# Side-chain swaps in a minibinder against a Clostridium Se/S carrier-like domain

The surface covered by the binder combined a helix face, neighbouring strand residues and nearby loops on a putative Se/S carrier protein-like domain-containing protein from Clostridium. The 79-residue minibinder lay across it with two helices.

Target sequence: MEQTNYYILFPSHTEGMKMDSLLSKNKIKHTIVPTPRELSKSCGICIMYNKSDESIIRKLIKDNEIKISGLHSLTKTIKSFYT

Starting binder: SKAMFDAIEYSLKQIDLGVFMFMRGLSKIKDKLKKIGPGLFKELIKKINELLREGERIHQILMALIRENERVREKVLNQ

This is the structural model for those sequences.
């Protein structure tokens, strides 16, 4: 079984806080997490979001001129305990 | 060993997450003070902005430490 998670990466904490506040104001569910090693060894934190909100998130980023390092996804195979 | 470098990286990233959460809390307090009356809280808002700038500086230092840990890891483990 595969699970894909979606992340917004930032060049600074200042930009990350701007995005966090904006998502909260727009009542968009999101989680602040440490950046996975697979995405960047030097990034500190990123924001995880639901794929269904991506188009709204892209519009918010553009309209508010938020600086991001990118939108990324990671797919992980989750082993089920059933055959 | 790889395990020591991984542990250092993990710890630095956990500290950086703490810095982000600290800055987030300060920003939320600032927003509330502005709603009440920015003129009433002018000096406190100024101090909060100073702390936010320091938080960003600390973040950049932590990123430099994470990069240095990786540089040393590559040097040591590629011998």
């Amino acid at each position: 079984m595969e699970q894909t998670n979606y992340y917004i990466l930032f060049p600074s904490h200042t930009e990350g806080m701007k995005m966090d506040s904006l998502l909260s104001k727009n009542k968009i569910k999101h989680t602040i997490v440490p950046t996975p090693r697979e995405l960047s060894k030097s990034c500190g934190i990123c924001i995880m979001y639901n794929k269904s909100d991506e188009s709204i998130i892209r519009k918010l980023i553009k309209d508010n001129e938020i600086k991001i390092s990118g939108l990324h996804s990671l797919t992980k195979t989750i082993k089920s305990f059933y055959t | 060993s790889k395990a020591m470098f991984d542990a250092i990286e993990y710890s630095l990233k956990q500290i950086d997450l703490g810095v982000f959460m600290f800055m987030r809390g300060l920003s939320k307090i600032k927003d509330k003070l502005k709603k009440i009356g920015p003129g009433l809280f002018k000096e406190l808002i100024k101090k909060i902005n100073e702390l936010l700038r320091e938080g960003e500086r600390i973040h950049q230092i932590l990123m430099a430490l994470i990069r240095e840990n990786e540089r040393v890891r590559e040097k040591v483990l590629n011998q």

All structures and effects on binding described here were computed, so they are plausible estimates rather than measurements. Each step applied several swaps together to the best design so far, and every swap was in the binder.

## Step 1: D16N, H59N, M63K

Binder D16 and H59 hydrogen-bonded to target H13, while M63 rested on target C43 and G44. With these swaps in place, the binder was predicted to roughly match the starting design, which was retained. Both asparagines kept the bonds to H13, and K63 reached the backbone of target P11, perhaps offsetting the lost packing.

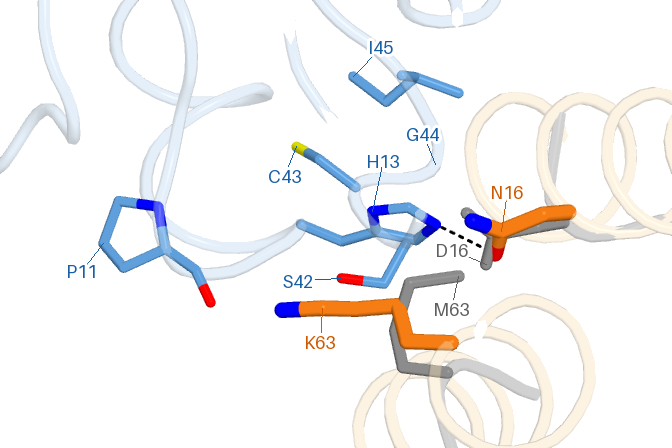
M63K and D16N near target P11, H13 and C43, with old side chains gray, new ones orange and target residues blue. Dashes in these pictures mark polar contacts in a single prediction; the discussion ignores those that don't recur across predictions.

## Step 2: D16Q, V19T, R73D

Binder D16 bonded to target H13, V19 grazed it, and R73 sat near the like-charged target R37. When the swaps were introduced, predicted binding was greatly weakened. Q16 lay against target G44 without bonding to H13, and T19 and D73 made no lasting contact. Glutamine may have been too long to preserve those bonds.

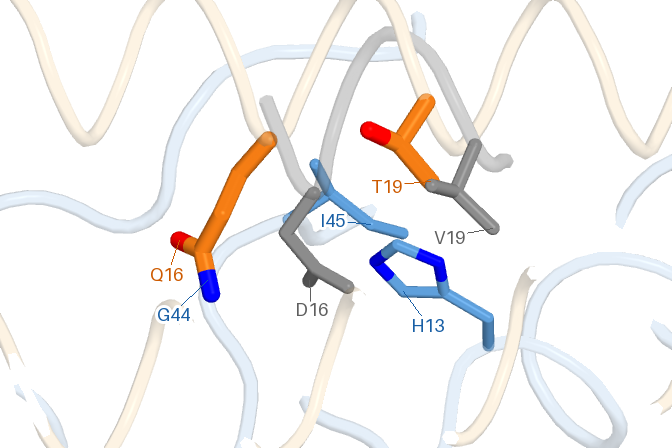
D16Q and V19T beside target H13, G44 and I45.

## Step 3: E9D, D16P, F20N

Binder E9 formed a salt bridge with target R37, D16 bonded to target H13, and F20 nestled among target H13, G16, M17, I32 and I45. What these swaps did was sharply reduce modelled binding. No reliable placement emerged; proline may have distorted the helix, while asparagine removed hydrophobic bulk.

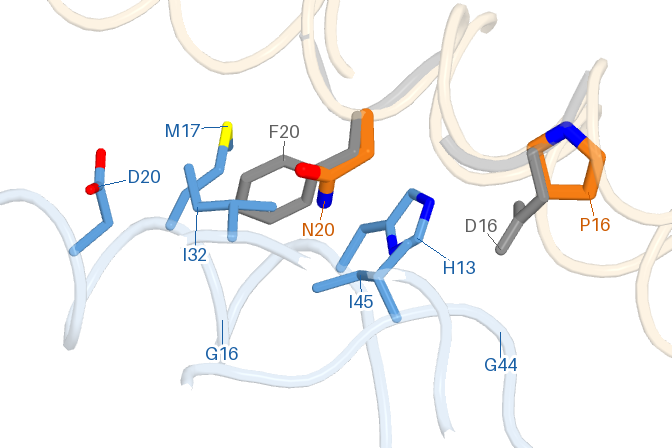
F20N and D16P laid onto the earlier pose, near target H13, M17 and I45.

## Step 4: Q14M, F20N, E70D

Binder Q14 brushed target P34, F20 filled the largely hydrophobic patch, and E70 paired with target K41. Following the swaps, computed binding was much reduced. M14 still only brushed P34, and D70 lost the salt bridge. N20 hydrogen-bonded to target H13 but left G16, M17 and I32, probably a poor exchange.

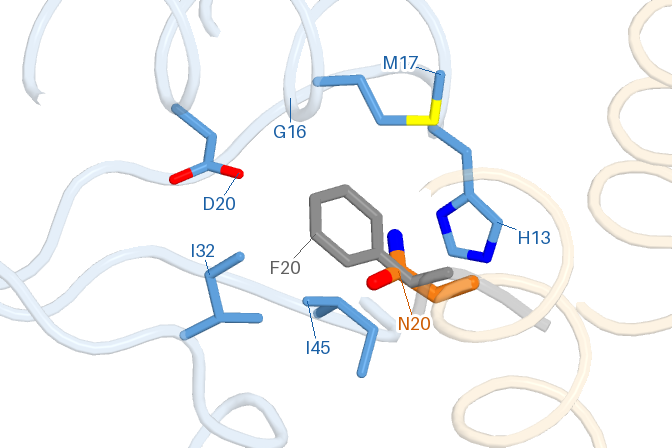
F20N among target H13, M17, I32 and I45.

## Step 5: K13F, L17A, L52F

Binder K13 skimmed the target loop around S40, L17 lay on target P34 and I45, and L52 met target M17. The variant's predicted grip loosened. F13 settled against the loop and F52 still met M17, but A17 scarcely reached the target, suggesting that the added rings could not replace leucine's packing.

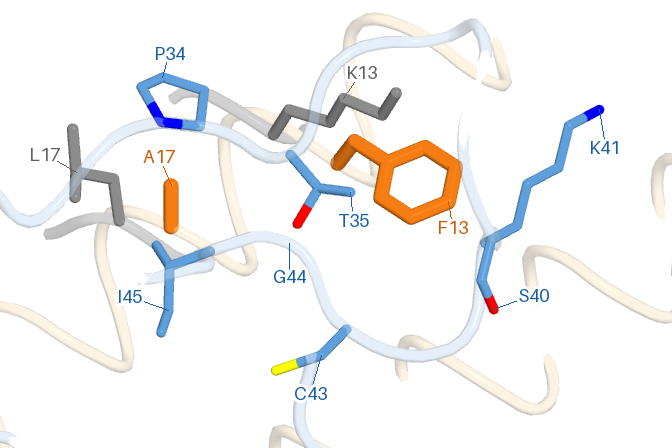
K13F and L17A near target P34, K41 and I45.

## Step 6: K13A, E56H, E74D

Binder E56 hydrogen-bonded to the backbone of target H13 and T14 and to the T14 side chain; binder K13 and E74 made only glancing contacts. With the swaps in place, the model underperformed the best design so far. None of the new residues held a contact. A carboxylate suits the exposed amides at the start of a helix, so losing E56 plausibly mattered.

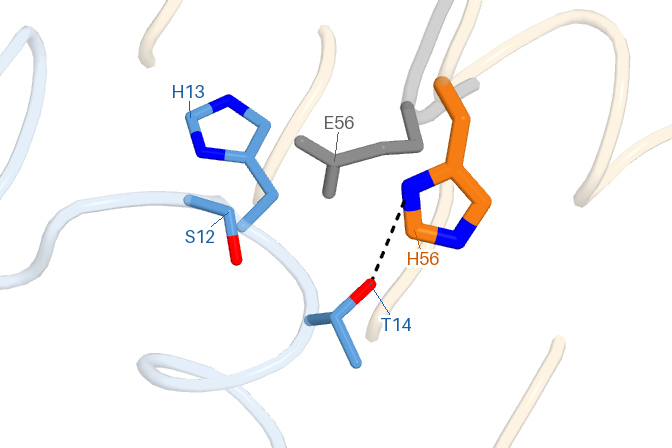
E56H beside target S12, H13 and T14.

## Step 7: L17R, F20I, R73Q

Binder L17 and F20 both covered target I45, and R73 lay near target R37. When these swaps were introduced, predicted binding fell steeply. The variant had no dependable pose, possibly because a charge and a smaller, branched side chain fitted the nonpolar surface poorly.

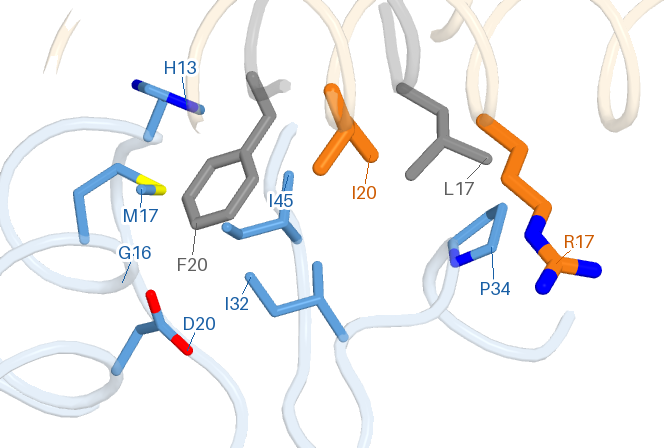
F20I and L17R laid onto the earlier pose, near target I32, P34 and I45.

## Step 8: E9L, K13Y, E56H

Binder E9 paired with target R37, K13 skimmed the loop, and E56 capped the target helix. The swaps' net effect was a large drop in modelled binding. Y13 bonded to the backbone of target S40 and H56 to target T14, apparently too little to repay the lost salt bridge and helix cap.

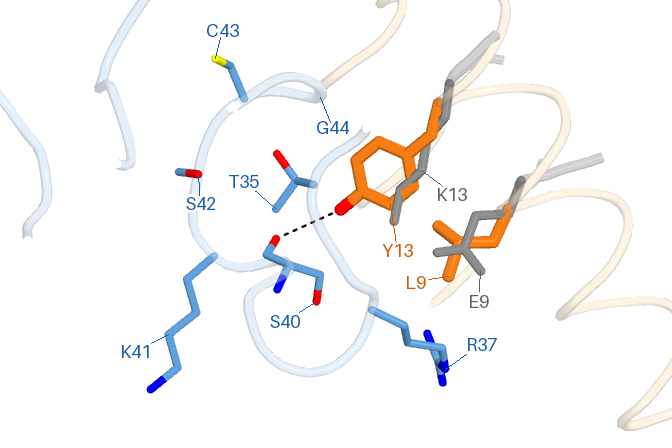
K13Y and E9L near target R37, S40 and G44.

## Step 9: F20L, E56I, M63I

Binder F20 occupied the hydrophobic patch, E56 capped the helix, and M63 covered target C43 and G44. Following the swaps, expected binding was greatly reduced. The pose was too uncertain to assign contacts, although an isoleucine side chain cannot supply glutamate's hydrogen bonds.

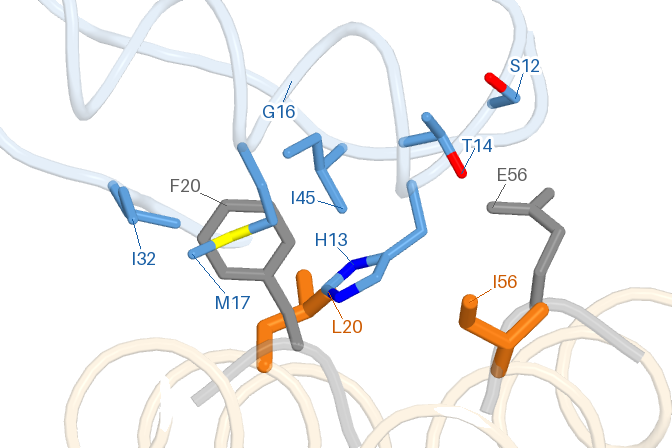
F20L and E56I laid onto the earlier pose, near target H13, T14 and M17.

## Step 10: K13R, D16Y, R24E

Binder K13 grazed the loop, D16 bonded to target H13, and R24 formed a salt bridge with target D20. The modelled grip loosened greatly, and the binder shifted. R13 made little contact, Y16 moved to target P34 and G44, and E24 bonded to target S21 but faced the negative D20. Repulsion and tyrosine's bulk may both have contributed.

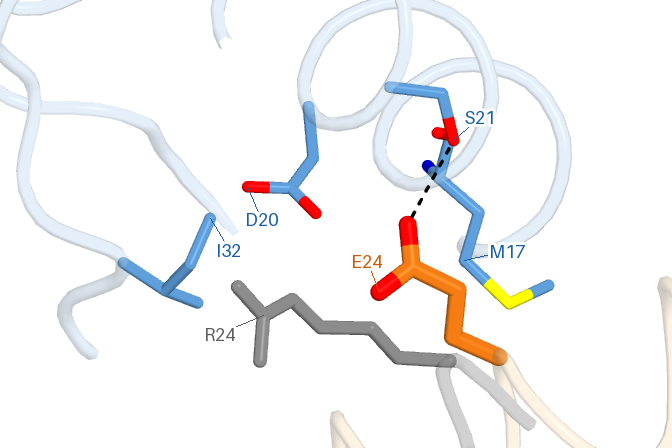
R24E near target M17, D20 and S21.

## Step 11: K13H, F20V, R73H

Binder K13 and R73 lay near target R37, while F20 spanned the hydrophobic patch. With these swaps in place, the binder was predicted to fall far short of the best design so far. No trustworthy pose was found; valine was perhaps too small to replace the ring.

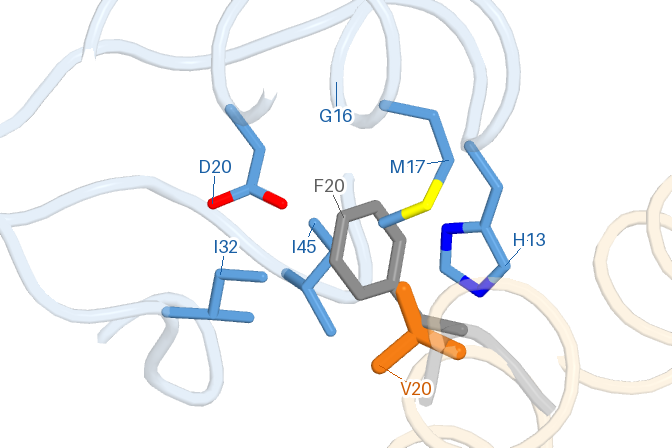
F20V laid onto the earlier pose, near target M17, I32 and I45.

## Step 12: L52A, E56D, M63A

Binder L52 touched target M17, E56 capped the helix, and M63 covered target C43 and G44. When all three were shortened, computed binding weakened. D56 kept the hydrogen bonds but no longer pressed against target S12 and H13, and the alanines made little or no contact. Reduced packing was the likely cost.

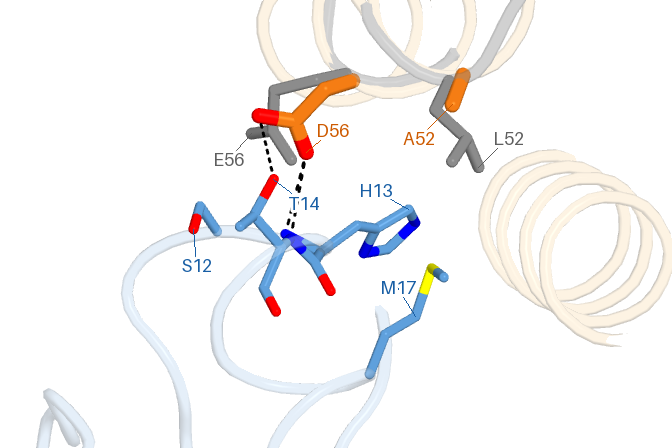
E56D and L52A near target H13, T14 and M17.

## Step 13: S27E, E56K, E70S

Binder S27 brushed target M17, E56 capped the helix, and E70 paired with target K41. What the swaps did was cut predicted binding severely. E27 remained marginal, K56 only grazed target T14, and S70 lost contact. Removing two well-matched acidic groups probably explained the decline.

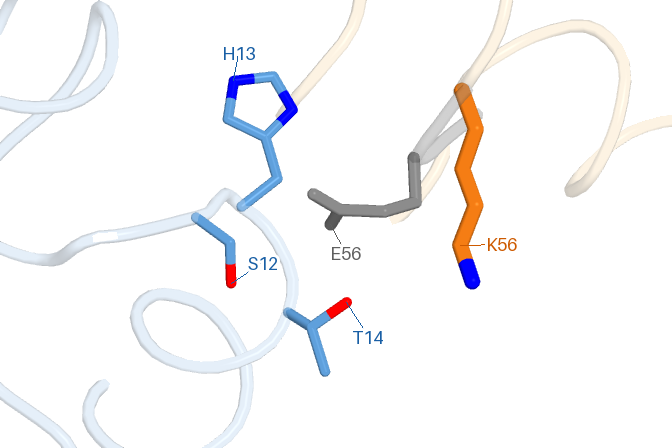
E56K beside target S12, H13 and T14.

## Step 14: F20L, R67H, E74L

Binder F20 filled the patch, R67 leaned on target S42, and E74 grazed target K41. Following the swaps, modelled binding was much reduced. L20 kept the ring's partners except target G16, H67 touched the loop lightly, and L74 made no stable contact. These modest changes did not fully explain so large a loss.

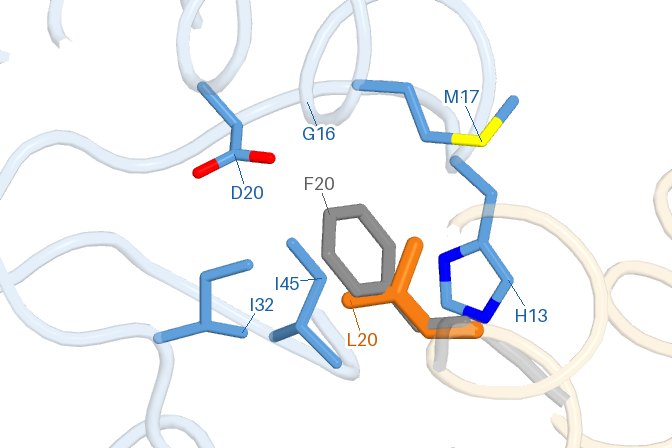
F20L among target G16, M17, I32 and I45.

## Step 15: K42P, H59N, M63K

Binder K42 had no lasting target contact, H59 bonded to target H13, and M63 covered target C43 and G44. The variant's predicted grip tightened, and all three swaps were carried forward. N59 added a bond to the H13 backbone, while K63 bonded to the backbone of target P11 and met target S42. P42 stayed off the target. It might have acted through the binder's shape, but step 1 also included D16N, so the comparison did not isolate it.

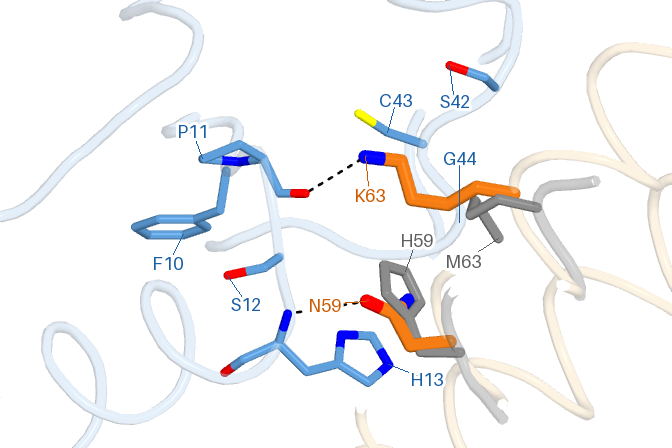
M63K and H59N near target P11, H13 and S42.

## Step 16: F20H, E56D, K63R

Binder F20 filled the patch, E56 capped the helix, and K63 bonded to target P11. With these swaps in place, the binder was predicted to perform far below the new best design. R63 kept its bond and H20 gained one to target D20, but D56 lost the backbone cap and binder D16 released target H13. A more polar ring and a thinner hydrogen-bond network may both have hurt.

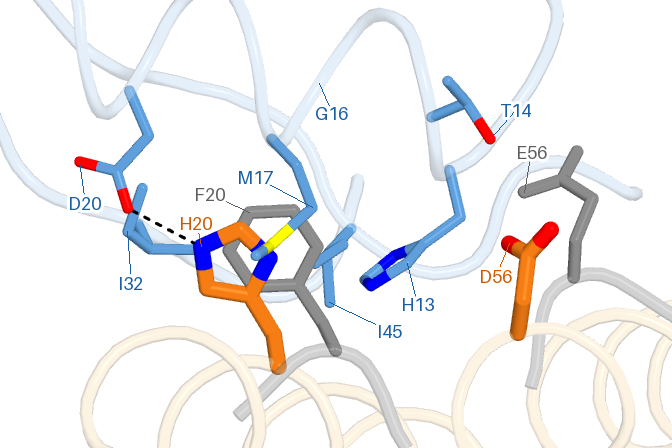
F20H and E56D near target H13, T14 and D20.

## Step 17: D16S, R57K, R67K

Binder D16 engaged target H13 and G44, R57 had no persistent contact, and R67 leaned on target S42. When the swaps were introduced, predicted binding improved, and they were kept. S16 preserved aspartate's contacts, K57 stayed clear, and K67 only grazed the loop. Binder K13 gained a bond to the backbone of target S40. The compact serine may have allowed closer seating, though no swap was tested alone.

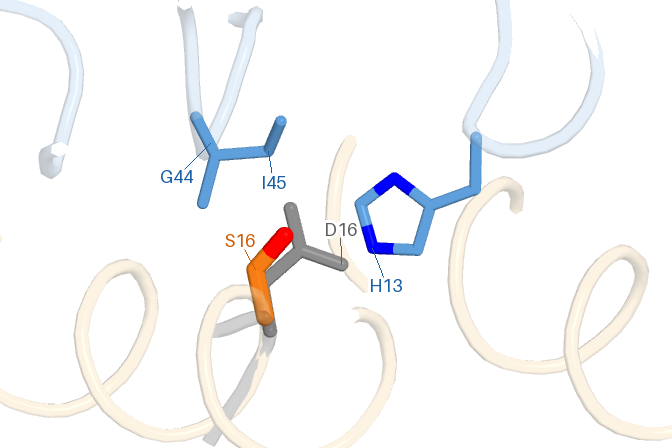
D16S beside target H13, G44 and I45.

## The resulting design

The best design overall carried D16S, K42P, R57K, H59N, M63K and R67K, and was predicted to bind far better than the start.

Final binder: SKAMFDAIEYSLKQISLGVFMFMRGLSKIKDKLKKIGPGLFPELIKKINELLREGEKINQILKALIKENERVREKVLNQ

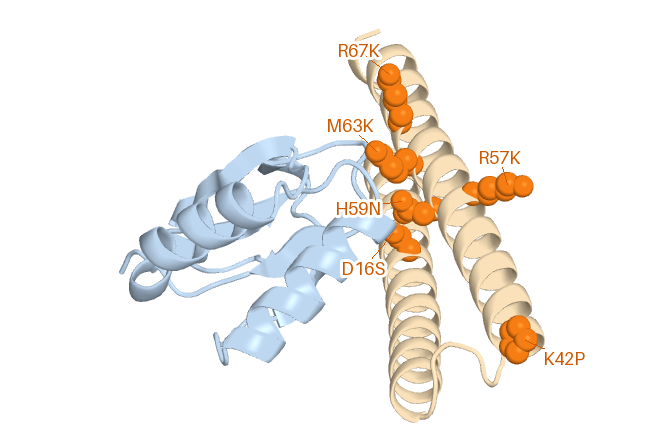
The final complex, with the target pale blue, the binder pale orange and side chains changed from the start as orange spheres.

## What the target wanted from a binder

Because swaps came in groups, preferences at single positions remained inferences. The predictions favored a hydrophobic centre, with binder F20 against target M17, I32 and I45, and binder L17 on target P34 and I45. Every variant lacking F20 fared far worse.

Around that centre, they favored glutamate at binder position 56 to cap the target helix, compact hydrogen-bonding residues at 16 and 59 for target H13, and lysine at 63 for the backbone of target P11. At the edges, they favored complementary charges: binder E9 and E70 near target R37 and K41, and binder R24 opposite target D20.

The predictions argued against smaller or polar residues at binder position 20, alanine or arginine at 17, long side chains or proline at 16, an acid at 24, and any tested replacement of E56.